The target is a lipopolysaccharide kinase (Kdo/WaaP) family protein from Pseudofulvimonas gallinarii.

Target sequence: MRRLHALGLPVPMPVAARYQRSGLAYTADLLTCLIPDATPLAVLLADDGSGQDNTLESVARSIAAMHARQVWHADLNAHNILVDREGRAWLIDFDRAREHVESPVQLAGNLHRLLRSLRKLLPPQRLADVEAVWPRFIDSYRRALATT

Starting minibinder: EDEEEEFEELAEKLIKMLKGMPPKESIVFLFLVDEELDEFFDEEDEEEEDEIMDELFEVNAELAKDEEEKAEALLDRLMAGGFSGALEEILEEQ

The two are predicted to dock like this:
């Protein structure tokens, strides 16, 4: 975690200090305990549509930052993205993450996996709201990736 | 056990089909497969479905390595625009 933080990835600082010699590996349970007031993306999007544009923009930036460092997340879904009170998106559960992934097509698989997660988790009303803004989410991701 | 073997056989068939396609068609095929997998498998099989799709994306990345910009643009349109409507529009651009 400290190595991920030094690379500028949006991972929790207290966990990084604890796992400084473990590299990319950590558990979701431990990270959840160390990010007070953070809420999984799945919960936020299911409960309320207000603020979802800002939340998804933050998520897009965090994923782009990860992909700009050529990190592919093996389990990117709406439960493994936490959003804090300030609207910052934190990526967790890097146990099986892979480094040095350069292909835009393979990296896009992470976005597709997130979309599959939302389609299975969200009630129809909420899914329709999220899908309506998904083009902007993709645009935000691509812009963030280009400037990172 | 029988279910794991079934998923492995399905993945091998899908990979073989992808390798026989031009890159544009193989990317569109990914989204058709995704829709079909959701139809045939229960919520309990979600991890296996995700693993199949991850492998198919990796195979597509290799197939499209010489046309990455076009493949990326197509993927973005498919993810953003919904699958059936975007497919017709993409085919008309051919």

None of these binders has been made or assayed; every structure and every effect on binding is a prediction.

F83L appears inconsequential for predicted binding. Phe83, in helix 5 of the binder, rests against the target's Arg119, whereas the smaller leucine finds no lasting partner. The binder's Asp38 also loses its salt bridge to Arg119. Neither interaction seems essential here, and the starting design remains the baseline, the best design so far, on which the next mutation is made.

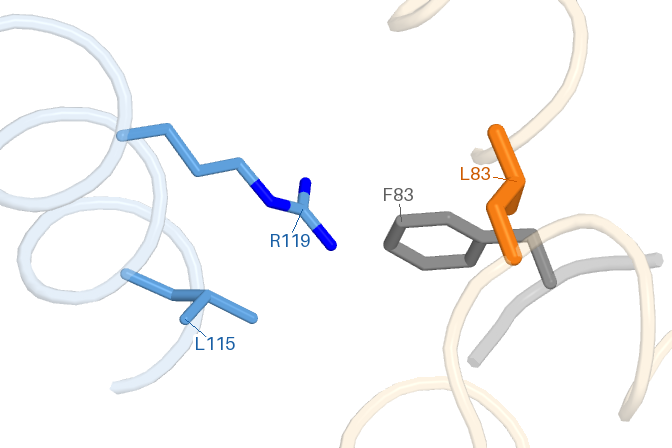
F83L beside the target's Leu115 and Arg119, with the old side chain in gray, the new one in orange and target residues in blue. The close-ups each come from a single predicted structure, whose polar contacts are dashed; some don't hold up in repeat predictions, and the text doesn't count them.

Against the target, the E46D variant is predicted to perform better than the baseline. Glu46, in helix 3, lies against the target's Lys120. Aspartate keeps the negative charge but is one methylene shorter and only grazes that lysine. Elsewhere, the binder's Met79 gains a backbone hydrogen bond to target Trp134, and its Asp38 loses the salt bridge to target Arg119. These shifts do not clearly explain the gain. E46D joins the baseline.

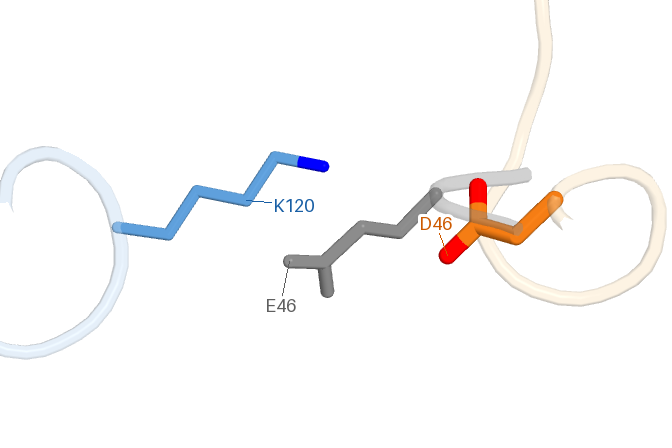
E46D next to the target's Lys120.

Carrying A61G, the binder is expected to attach less firmly. Ala61, in helix 3, brushes the target's Ser103 and Gln106, and glycine makes similarly faint contact with Ser103 and Val105. The likelier cost lies within the binder: glycine's flexible backbone makes a helix harder to form, while alanine favors one. Ala61 stays.

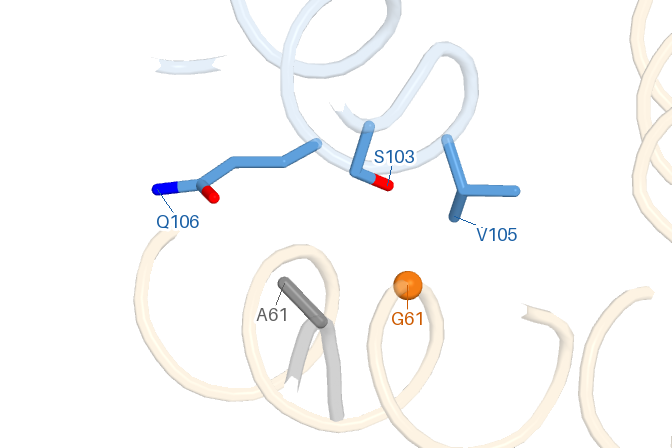
A61G with the target's Ser103, Val105 and Gln106.

Together, I27L, D38N and E68S greatly weaken modelled binding. In helix 2, either side chain at position 27 meets the target's Val105, while neutral Asn38 hydrogen-bonds to target Arg116 but gives up aspartate's salt bridge to Lys120. In helix 4, Ser68 loses glutamate's hydrogen bond to target Ser103. Removing a negative charge beside basic residues is a plausible cause, though this design cannot separate the three mutations. None is kept.

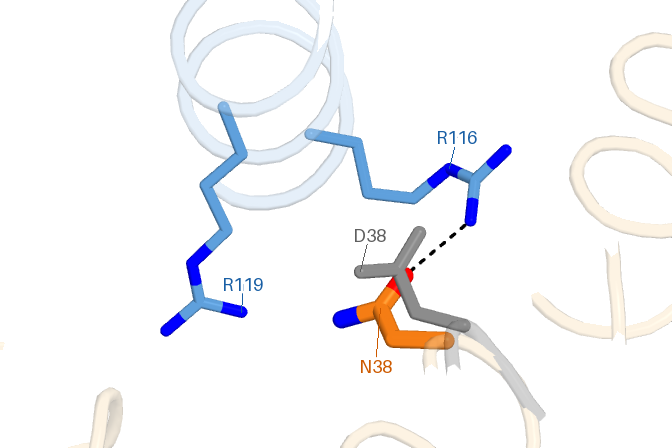
D38N near the target's Arg116 and Arg119, with the old binder overlaid on the new pose.

In the predictions, combining F57H, A80T and G82P appears to compromise binding. Phe57, in helix 3, covers the target's Val105, Gln106 and Gly109; the more polar histidine keeps Gly109 and hydrogen-bonds to target His112. Thr80, in helix 4, sits more snugly than alanine against target Trp134, Pro135 and Ile138. In the adjoining loop, Pro82 loses glycine's backbone hydrogen bond to target Arg119. Proline's rigidity or the loss of the phenyl ring could be responsible. The baseline stands.

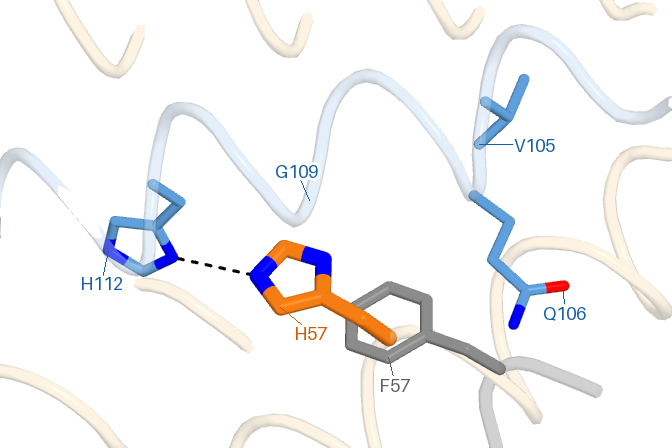
F57H among the target's Val105, Gln106, Gly109 and His112.

E68I appears to make little difference to computed binding. Glu68, in helix 4, hydrogen-bonds to the target's Ser103. Isoleucine cannot do so, and leans on the neighboring Pro104 instead. A nonpolar contact may be compensating for the polar one, or neither may contribute much. The baseline keeps Glu68.

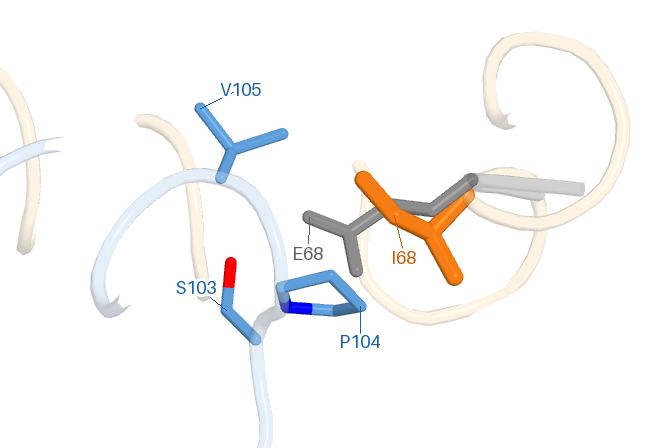
E68I beside the target's Ser103, Pro104 and Val105.

The M79F variant is predicted to perform far worse than the baseline. Both side chains reach from helix 4 to the target's Ala108 and Ile138, but the backbone hydrogen bond to target Trp134 disappears, and the binder's Asp76 no longer rests on target Arg142. Methionine can bend to fit an uneven hydrophobic surface, whereas a bulky, rigid ring may keep the helix from seating properly. Met79 is retained.

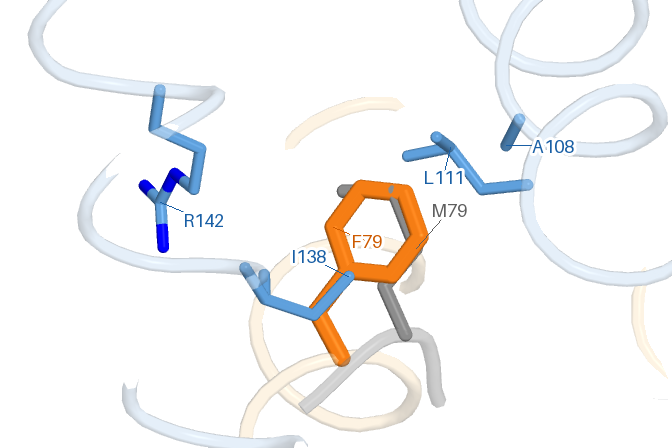
M79F with the target's Ala108, Leu111, Ile138 and Arg142.

With D50F, E68D and M79L, the binder is expected to hold the target less firmly. In helix 3, Asp50 forms a salt bridge with target Arg116; phenylalanine forfeits it and lies among the target's charged Asp75, Arg96 and Arg113, probably a poor setting for a nonpolar ring. The shorter Asp68 loses target Ser103. Leu79 preserves methionine's contacts and adds target Leu111. The binder's Asp54 also loses its bridge to target Arg113, so weaker charge pairing may contribute. All three mutations are dropped.

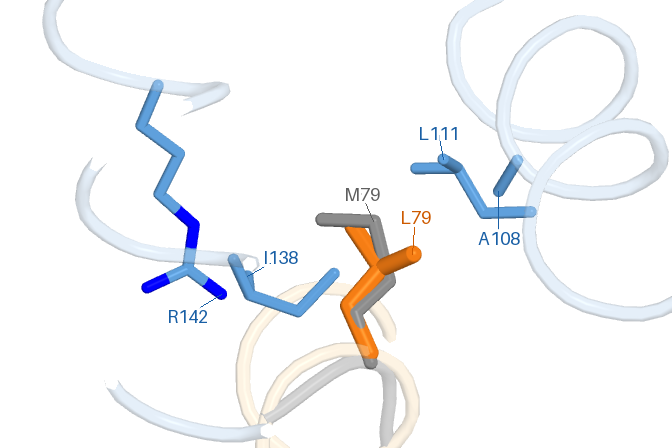
M79L with the target's Ala108, Leu111, Ile138 and Arg142.

E49Q weakens predicted binding. Glu49, in helix 3, has no consistent partner in the baseline model, while glutamine settles against the target's Arg116, so direct contacts do not explain the loss. Charges attract at a distance, however, and neutralizing an acid near this basic surface may cost more than the new contact returns. Glu49 stays.

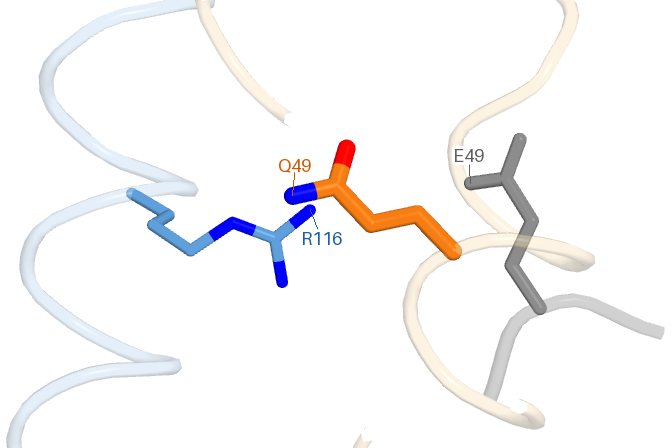
E49Q next to the target's Arg116.

By the calculations, the combination of L30A, D54E and S84N appears to compromise binding severely. Ala30, in helix 2, loses leucine's light touch on target Val105, and Asn84, in helix 5, only skims target His112 and Arg119. In helix 3, the longer Glu54 stays against target Trp72 but switches its salt bridge from Arg113 to Arg98. Meanwhile, the binder's Glu58 loses its bridge to Arg98, and its Asp50 the bridge to target Arg116. Rearranged charge pairs may be to blame, as may poorer internal packing without Leu30. The baseline is unchanged.

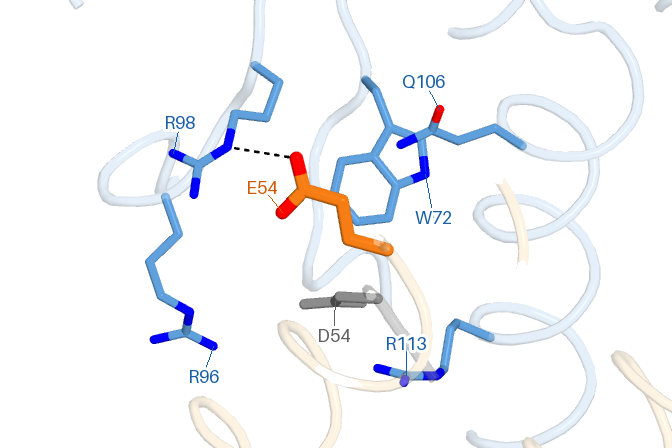
D54E among the target's Trp72, Arg96, Arg98, Gln106 and Arg113.

N60M appears detrimental to modelled binding. Asn60, in helix 3, hardly reaches the target's Val105, and methionine makes fuller contact with it. That hydrophobic pairing looks reasonable locally, but the binder's Met79 loses its backbone hydrogen bond to target Trp134, suggesting that the longer side chain disturbs the fit elsewhere. Asn60 is kept.

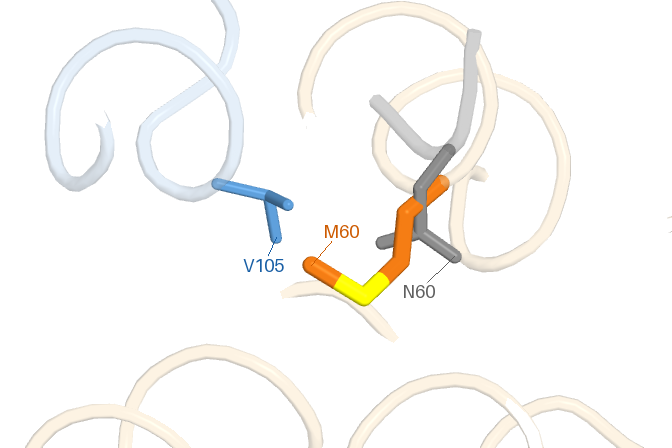
N60M beside the target's Val105, with the old binder overlaid on the new pose.

Against the target, the design with L30E, D50F and F57H is predicted to perform far worse than the baseline. Beforehand, the binder's Leu30 grazes target Val105, Asp50 pairs with target Arg116, and Phe57 covers target Val105, Gln106 and Gly109. The mutant cannot be placed reliably on the target, so its contacts are unknown. D50F and F57H have each appeared in an earlier unfavorable design, but never alone. None of the three is adopted.

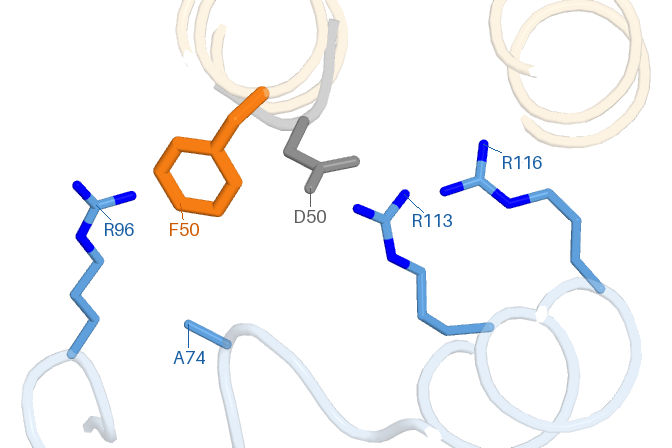
D50F with the target's Ala74, Arg96, Arg113 and Arg116.

Carrying F83Y, the binder is expected to attach much less firmly. In the current baseline, Phe83 of helix 5 nestles against the target's Leu111 and His112; tyrosine lies against Arg119 instead. Leucine is tolerated in the starting design, so the trouble may lie in accommodating the added polar hydroxyl more than in any need for phenylalanine itself. Phe83 remains.

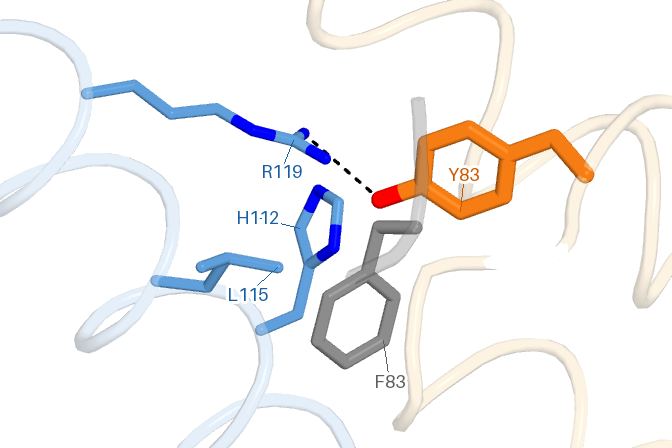
F83Y near the target's His112, Leu115 and Arg119, with the old binder overlaid on the new pose.

Together, E72V, L75I and A80T strengthen predicted binding. All lie in helix 4. Glu72 has no stable target partner, whereas valine meets the target's nonpolar Pro104 and Val105. Ile75 keeps leucine's contact with Val105 but leaves Pro104. Thr80 rests against target Trp134 and Pro135, which alanine only brushes. The binder's Met79 gains target Leu115 while losing Ile138 and the hydrogen bond to Trp134. The helix seems better matched to this hydrophobic surface, although no single mutation can take the credit. All three enter the baseline alongside E46D.

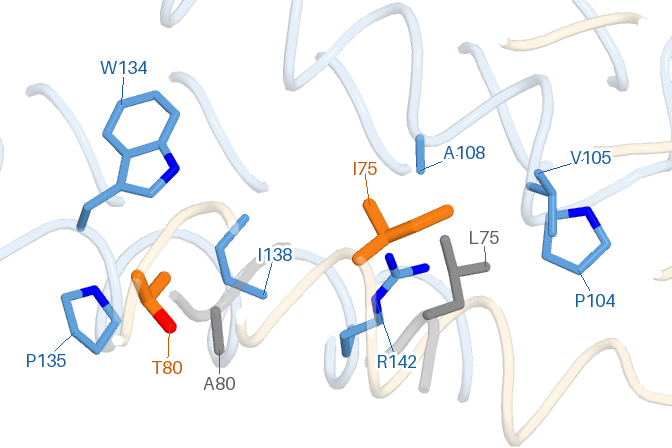
A80T and L75I with the target's Pro104, Val105, Ala108, Trp134, Pro135, Ile138 and Arg142.

In the predictions, E51Q appears to be neutral. Glu51, in helix 3, makes only glancing contact with the target's Arg96 and Arg113, and glutamine still skims Arg96. Unlike Glu49, this acid seems too peripheral for its charge to matter much. The mutation is not carried forward.

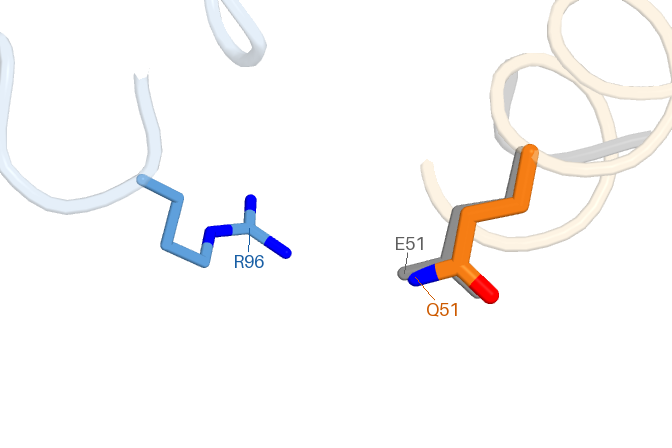
E51Q next to the target's Arg96.

The combination of E49Q, E68A and S84E appears highly detrimental to computed binding. In this baseline, Glu49 forms salt bridges with the target's Arg116 and Lys120; glutamine touches Arg116 but makes neither bridge. Ala68 retains little of glutamate's contact with target Pro104, and position 84 has no regular partner before or after. The binder's Asp34 and Asp38 also lose bridges to target Arg119 and Arg116, respectively. E49Q probably contributes, since it is unfavorable alone, but may not explain the whole drop. The design is set aside.

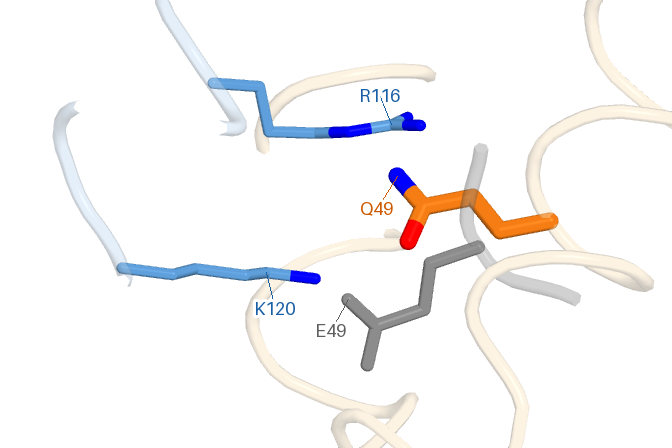
E49Q with the target's Arg116 and Lys120.

The I75M variant is predicted to perform worse than the baseline. Either side chain reaches from helix 4 to the target's Val105, while elsewhere the binder's Met53 loses contact with target Arg116. The local contacts reveal little, though compact isoleucine may fit at a lower cost than long, flexible methionine. Ile75 stays.

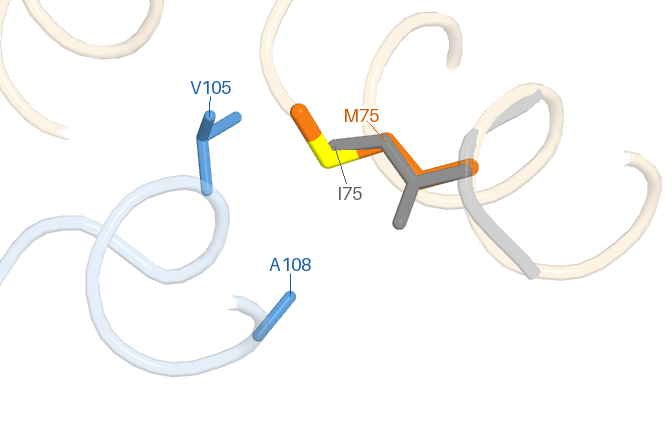
I75M beside the target's Val105 and Ala108.

The best design overall carries E46D, E72V, L75I and A80T. It is predicted to bind far better than the starting design, and its interface is modelled with confidence.

Final sequence: EDEEEEFEELAEKLIKMLKGMPPKESIVFLFLVDEELDEFFDEEDDEEEDEIMDELFEVNAELAKDEEEKAVALIDRLMTGGFSGALEEILEEQ

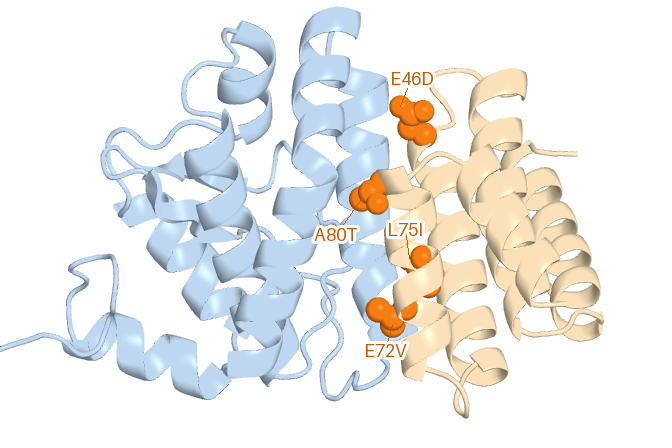
The whole final complex, with the target in pale blue, the binder in pale orange and the side chains that differ from the start as orange spheres.

The predictions favor a binder that offers acids to the target's basic residues and well-fitted nonpolar groups to the hydrophobic surface beside them. On the charged side, the binder's Asp34, Asp38, Asp46, Glu49 and Asp50 pair with the target's cluster of Arg116, Arg119 and Lys120. Its Asp54, Glu58 and Asp76 bridge to target Arg113, Arg98 and Arg142, respectively. Single mutations support keeping the charge at position 49 and choosing the shorter acid at 46.

For packing, the binder's Phe31 and Phe57 meet target His112, Met53 meets target Arg116, and flexible Met79 fits against target Leu111, His112 and Leu115. Small Ala61 and branched Val72 and Ile75 gather around target Val105, while Thr80 covers target Trp134 and Pro135. The predicted benefit of Val72, Ile75 and Thr80 is shown only for the group. Binder positions 51 and 68 allow some freedom, accepting glutamine and isoleucine, respectively.

The predictions disfavor glycine at binder position 61, phenylalanine at 79, tyrosine at 83 and methionine at 60 or 75. With less certainty, because the evidence comes from combined mutations, they also argue against removing the acids at 38 and 50, lengthening Asp54 or replacing Phe57 with histidine. An added contact alone is a poor guide: the favored side chains fit the available space while preserving the charge pairs around them.